Biochemist: The target is a DUF6922 domain-containing protein from the Microgenomates group.

Target sequence: MSIPKFLQTYLASYDLSKMDIQRDKDIIITEILNKGDGKALDWLVKSYKRNEIKEIVSKPVRGSWMRSVLDYWIKVFDLDIPKLVYNKSIINLNPY

Starting minibinder: MSEEEKFAKAFSEAGDEITNFINEHGKKYGLSSKEVRKKFPDEIFKRLPEKLSKGGFKSSPESIMRTQKKLFEEDEEEEQQ

Co-folded model of the target and the binder:
């Protein structure tokens, strides 16, 4: 398995032994950007190209993002996301 | 304050720092957002490690600067033919 075990904390609902870095990059990038710390983020930028990470933020996964976190990464990558896509990406359980 | 609220607030404040910095330097130097991002990447990230640490983002200041700056700066191939 090429995904480090320390990432299990940020991928709690997933079985790392069944994940693939390329196939599951949408999930992995989304979860680390939303829940990861500096060590997880350091791994992320070594494992994917900037454009791959930017693409995931530009088409945010439905129901998977904290609003303040997505807003931050949108500013980092200088993105303009359609309002409908943005609104659908936000986790409804915690509006903070 | 809950950990989720602290984490969310830290990211909101860090994002505001990026926006404010870009707007202020764009006005001061007559630069577009892209030009500010290329010319002053180090200056904007000097304050982000402190802001993110307040929200429980565990990392060294050097690691935060390196990773955030890398994602903030566009690759040369993206800008050039």
């Amino acid at each position: 398995m090429s995904i480090p075990k320390f990432l299990q904390t940020y991928l709690a609902s997933y079985d790392l032994s069944k994940m693939d870095i390329q196939r599951d990059k949408d999930i992995i990038i989304t979860e680390i950007l939303n829940k990861g710390d500096g060590k997880a983020l350091d791994w992320l930028v070594k494992s994917y190209k900037r454009n791959e990470i930017k693409e995931i933020v530009s088409k945010p996964v439905r129901g998977s993002w904290m609003r303040s976190v997505l807003d931050y990464w949108i500013k980092v990558f200088d993105l303009d996301i359609p309002k409908l896509v943005y609104n659908k990406s936000i986790i409804n359980l915690n509006p903070y | 304050m809950s950990e989720e609220e602290k984490f969310a607030k830290a990211f909101s404040e860090a994002g505001d720092e990026i926006t404010n910095f870009i707007n202020e330097h764009g006005k001061k130097y007559g630069l577009s957002s892209k030009e500010v991002r290329k010319k002053f990447p180090d200056e904007i990230f000097k304050r982000l490690p402190e802001k993110l640490s307040k929200g429980g983002f565990k990392s060294s200041p050097e690691s935060i600067m390196r990773t955030q700056k890398k994602l903030f700066e566009e690759d040369e191939e993206e800008e050039q033919q």

Structural biologist: All the structures and binding effects here are computed predictions, not bench measurements.

Biochemist: Would the binder bind better or worse after Q68I?

Structural biologist: Neither, it should be similar. Q68, in binder helix 4, hydrogen-bonds to target Y72 and lies against Y72 and W73. Isoleucine keeps only W73, but binder F11 now reaches W73 too, which may compensate. The parent sequence stays.

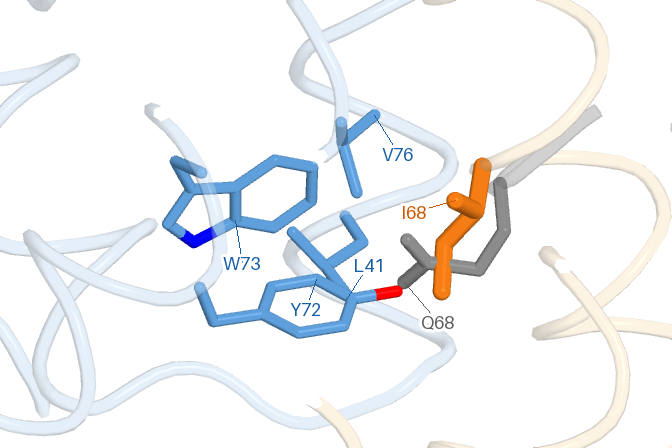
Q68I near target Y72 and W73, with the old side chain gray, the new one orange and target residues blue. Each close-up shows one of several predicted models, with close polar atoms joined by dashes; the text goes by what most predictions agree on, which may be fewer bonds.

Biochemist: I'm deciding whether to order T67I. Does it beat the parent sequence?

Structural biologist: No, predicted binding drops. Isoleucine keeps threonine's contacts with target L41 and D42 and adds V45, but neighbouring binder Q68 loses its packing against target Y72 and W73. That may outweigh the gain.

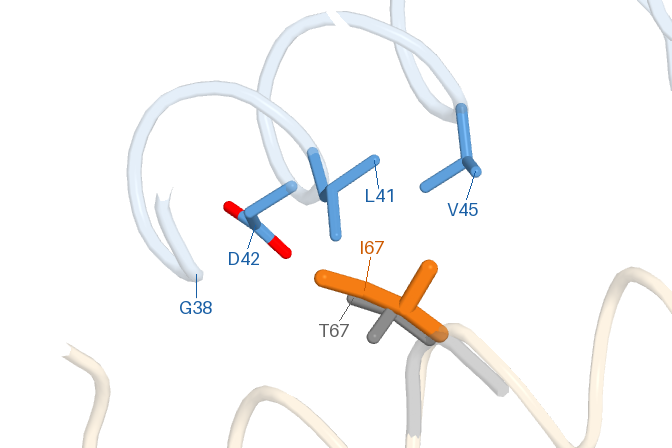
T67I with target L41, D42 and V45.

Biochemist: How do G15M and L71S together affect the bound state?

Structural biologist: It is predicted to be destabilised, and the mutant cannot be placed reliably. G15 in binder helix 1 only grazes target Y72 and K75, whereas L71 in helix 4 nestles among target V45, I53, W73 and F77. I suspect the loss of that hydrophobic side chain, though either swap could contribute.

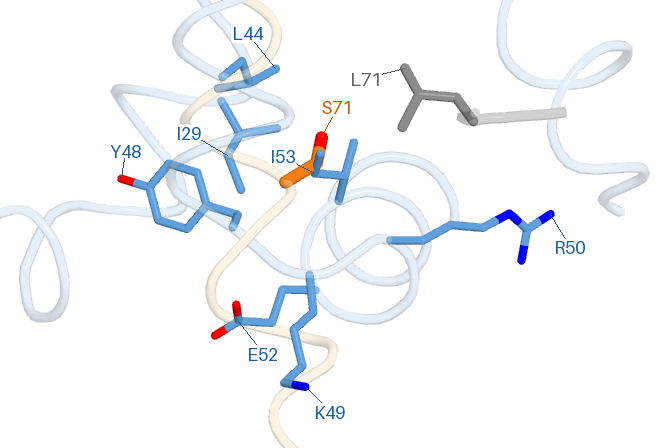
L71S laid onto the parent's pose, near target R50 and I53.

Biochemist: Better or worse after T67W with E74D?

Structural biologist: Neither, by prediction. Tryptophan keeps target L41 and trades D42 for V45 and W73, so there seems to be room for a large ring. The shorter aspartate, in the binder's tail, all but loses target R50. Neither swap is kept.

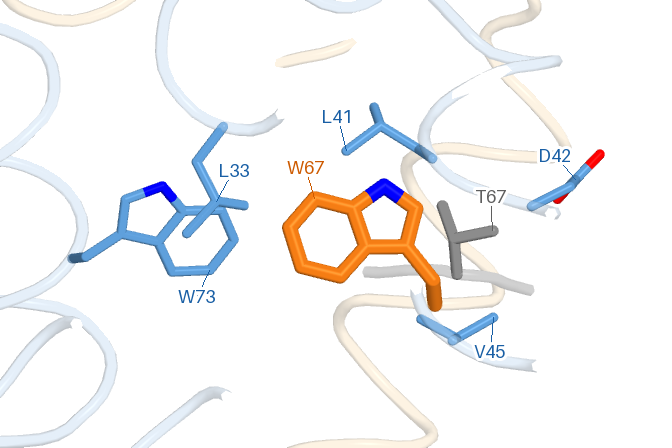
T67W with target L41, V45 and W73.

Biochemist: Is F11M with Q68P worth ordering?

Structural biologist: No, binding is expected to drop. Binder F11 covers target S68, V69 and Y72, and methionine misses V69. Proline gives up glutamine's hydrogen bond and packing with target Y72, and may strain helix 4. I can't apportion the blame.

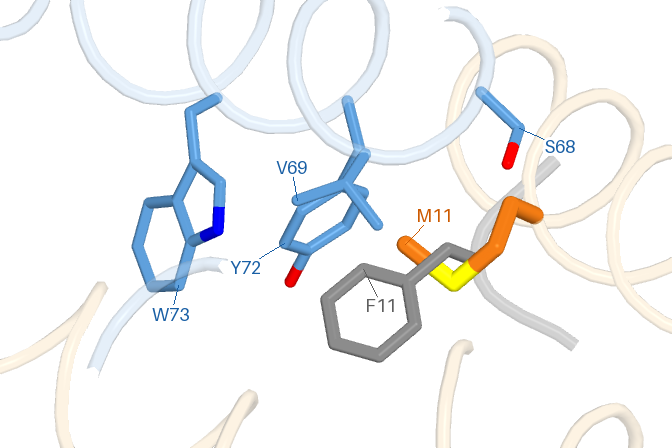
F11M with target S68, V69 and Y72.

Biochemist: How would you characterise the impact of F7R?

Structural biologist: The modelled bound state is stabilised. Phenylalanine, in binder helix 1, rests on target M66 and V69. Arginine instead lies along target K35 and hydrogen-bonds to the backbone of N34 and G36. Carbonyls at a helix's end suit a positive side chain, which probably explains the gain. Binder F11 and F57 also pick up target W73 and L41, respectively. This becomes the parent sequence.

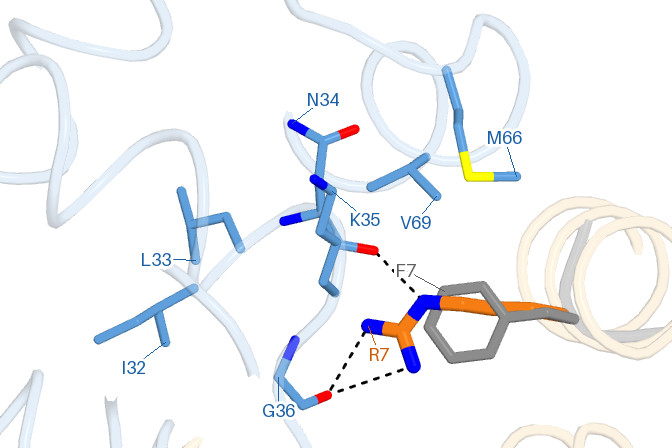
F7R with target N34, K35, G36, M66 and V69.

Biochemist: On that parent, would T67I with E73L bind better or worse?

Structural biologist: Neither, it should be similar. Isoleucine touches target L41 and D42, as threonine does, and this time binder Q68 keeps its packing, so the earlier penalty seems to depend on context. Binder position 73 holds target R50 through its backbone, which leucine does equally well. The parent stands.

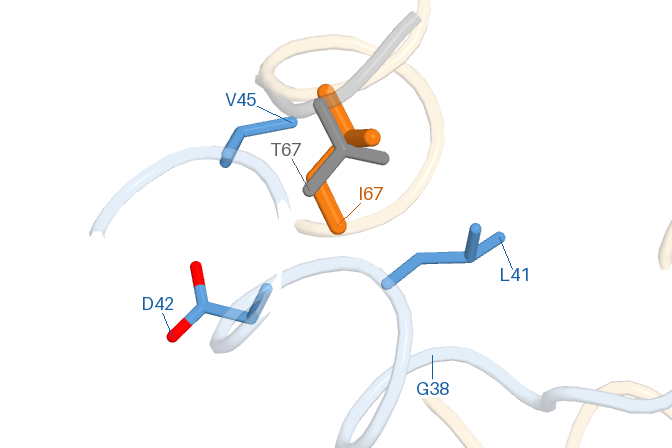
T67I with target L41 and D42.

Biochemist: Should I order L71A?

Structural biologist: No, predicted binding falls. Alanine makes no lasting contact where leucine meets target V45, I53, W73 and F77. The binder shifts, and its F57 leaves target D37, G38 and L41. This single swap suggests that the leucine anchors the pose.

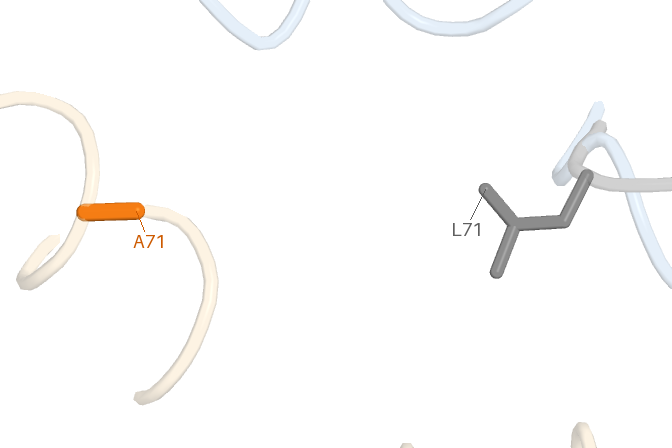
L71A, with the old binder laid onto the new pose and no target residue close enough to draw.

Biochemist: What does S59Y do to the bound state?

Structural biologist: It is essentially unaltered in the prediction. This binder loop serine sits against target G38, and tyrosine adds D37. That contact is probably too superficial to matter, and serine stays.

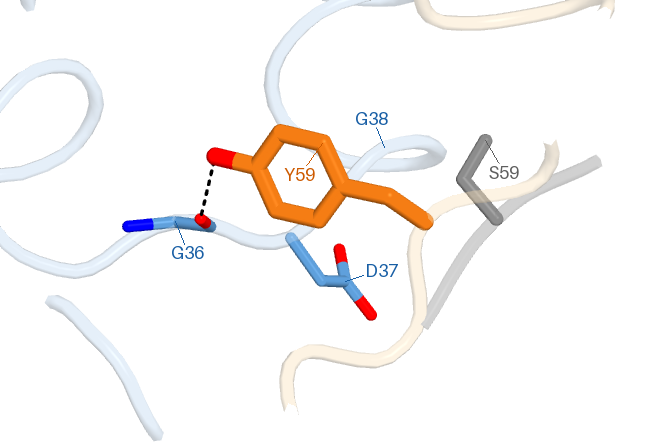
S59Y with target D37 and G38.

Biochemist: Would A8L bind better or worse?

Structural biologist: Neither, it should be much the same. Both residues hydrogen-bond through the backbone of binder helix 1 to target S68. Leucine also reaches target M66, but the extra hydrophobic contact earns it no place in the parent.

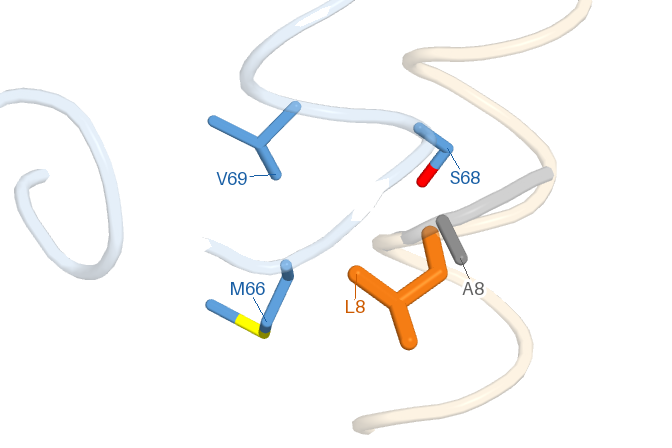
A8L with target M66 and S68.

Biochemist: If I order T19Q, do I get a better binder?

Structural biologist: Expect about the same binding. Threonine and glutamine both just brush target K75, so one polar residue replaces another at the fringe. We keep threonine.

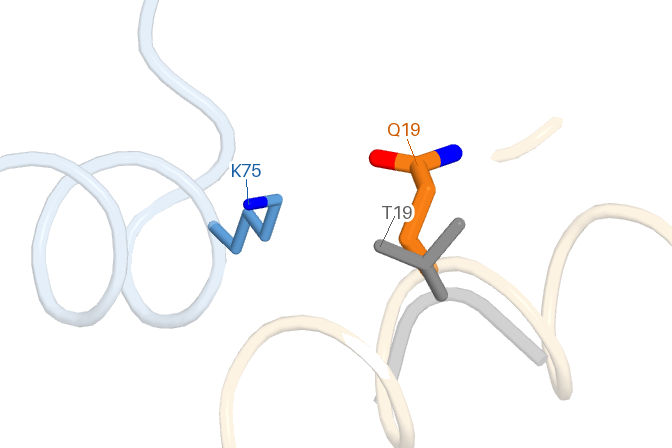
T19Q with target K75.

Biochemist: And the impact of K70R with L71N?

Structural biologist: The computed bound state is destabilised. Arginine loses lysine's contact with target V45. Asparagine keeps the backbone hydrogen bond to target R50 but none of leucine's hydrophobic packing, and binder F57 comes away again. The resemblance to L71A points to position 71, though K70R may contribute.

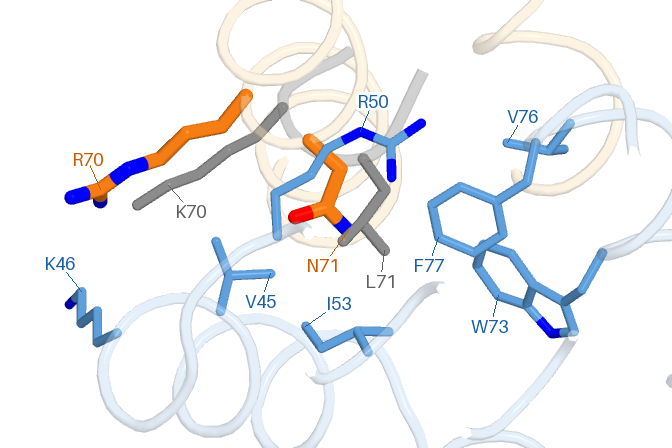
K70R and L71N with target V45, R50, I53, W73 and F77.

Biochemist: Better or worse after F72H with E73K?

Structural biologist: Neither, it should be similar. Histidine hardly reaches target V76, which phenylalanine covers, and both binder positions lose backbone hydrogen bonds to target R50. Binder D16 also loses its salt bridge to target K75. New contacts, binder L48 with target Y72 and binder S63 with target G38, may offset that. The parent is unchanged.

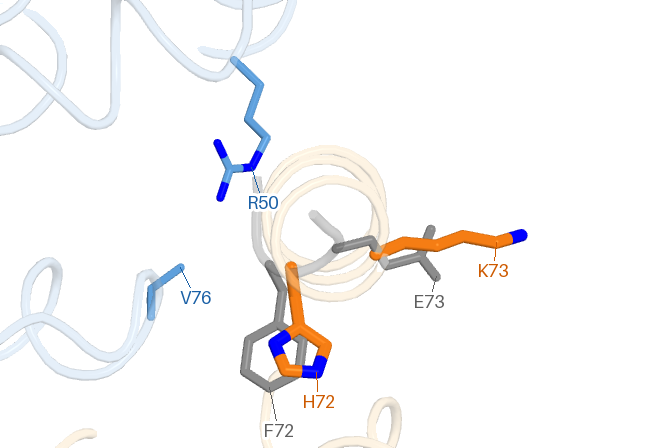
F72H and E73K with target R50 and V76.

Biochemist: Would you order L31M with F45M over the parent?

Structural biologist: Yes, predicted binding improves greatly. Neither position, 31 in a binder loop or 45 in helix 3, touches the target consistently before or after. Elsewhere, binder L52 gains target Y72 and binder E78 regains a salt bridge to target R50, although binder R37 comes near that same positive charge. Flexible methionines may let the binder's helices settle differently, but the contacts don't establish that or single out either swap. Both enter the parent sequence.

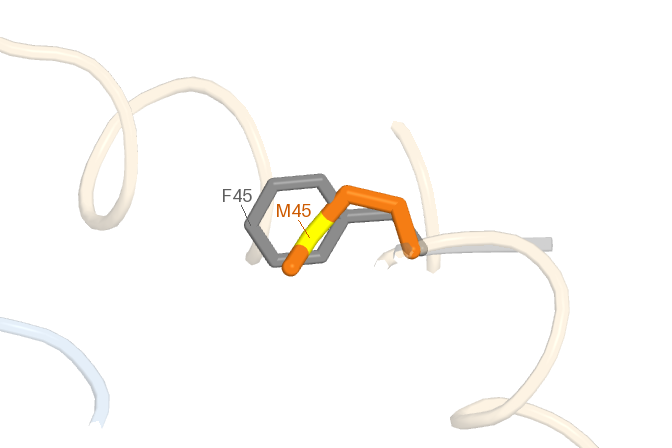
F45M, with no target residue close enough to draw.

Biochemist: How does L71Y affect the bound state?

Structural biologist: It is predicted to be strongly destabilised. Tyrosine still touches target V45, I53, W73 and F77, and lies against R50 without leucine's backbone hydrogen bond. Binder L52 loses target Y72, and binder F57 loses target D37. I infer that the larger, more polar ring fits poorly and nudges the binder out of place.

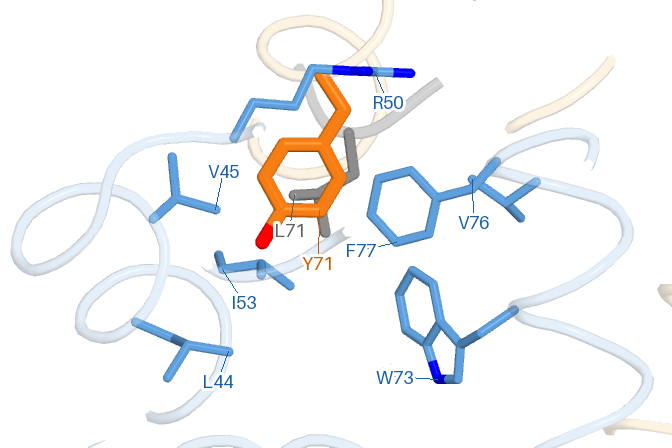
L71Y with target V45, R50, I53, W73 and F77.

Biochemist: Would the binder do better or worse after E74N?

Structural biologist: Worse, according to the prediction. Either residue only skims target R50, but binder E78 loses its salt bridge to it. Removing a negative charge may weaken the tail's attraction, which would fit E74D being tolerated. Still, that bridge also disappears harmlessly in other mutants.

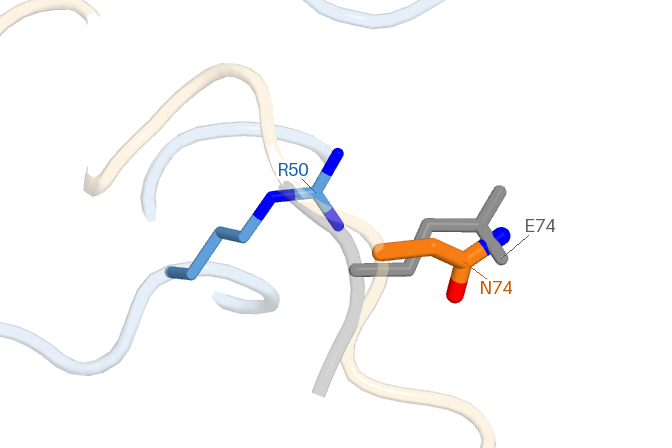
E74N with target R50.

Biochemist: Is D16Y a better one to order?

Structural biologist: Its expected binding is about the same. Aspartate in binder helix 1 forms a salt bridge with target K75, which tyrosine scarcely touches. The bridge seems dispensable, perhaps because water competes for those charges. The parent keeps aspartate.

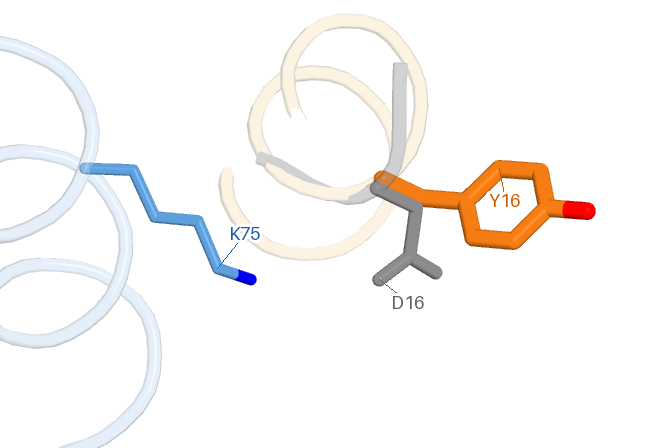
D16Y with target K75.

Biochemist: How would you characterise A14I with F57M?

Structural biologist: The modelled bound state is greatly destabilised. Isoleucine touches target Y72 as alanine does, but binder L52 loses that ring, possibly crowded out. In the binder loop, methionine keeps target D37 and G38 but misses L41, which phenylalanine reaches. Either swap could be responsible.

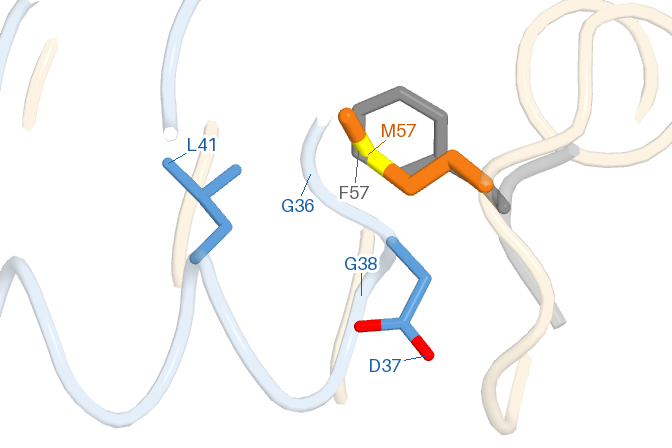
F57M with target D37, G38 and L41.

Biochemist: Which design comes out best overall?

Structural biologist: The one carrying F7R, L31M and F45M, predicted to bind far better than the start, with a confidently modelled interface.

Final sequence: MSEEEKRAKAFSEAGDEITNFINEHGKKYGMSSKEVRKKFPDEIMKRLPEKLSKGGFKSSPESIMRTQKKLFEEDEEEEQQ

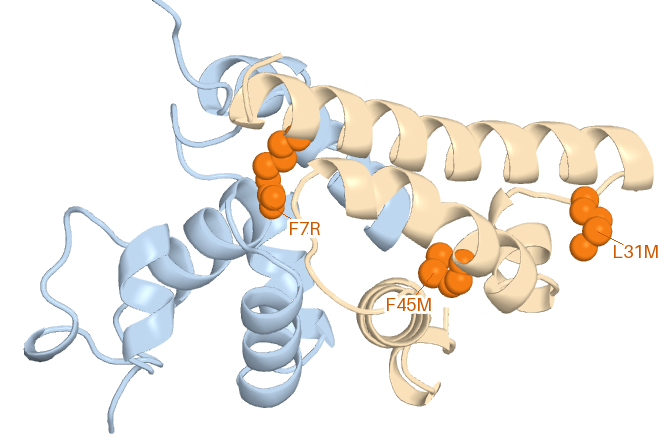
The final complex, target pale blue and binder pale orange, with side chains that differ from the start as orange spheres.

Biochemist: So what does this target want from a binder?

Structural biologist: The predictions favor leucine at binder position 71, set among target V45, I53, W73 and F77, and arginine at 7, bonding to the backbone of target N34 and G36. The best design surrounds target Y72 with binder F11, A14, I18, L52 and Q68, and lays binder F57 against target L41. The predictions also favor the methionine pair at 31 and 45, apparently indirectly, and more tentatively an acid at 74, near target R50.

They argue against small, polar or tyrosine replacements at 71, and against the pairs F11M with Q68P and A14I with F57M. Both of the largest predicted losses separate binder L52 from target Y72, so that contact looks worth protecting. The swaps tried at binder positions 8, 16, 19 and 59 change little, and extra hydrophobic bulk at 67 brings no predicted gain.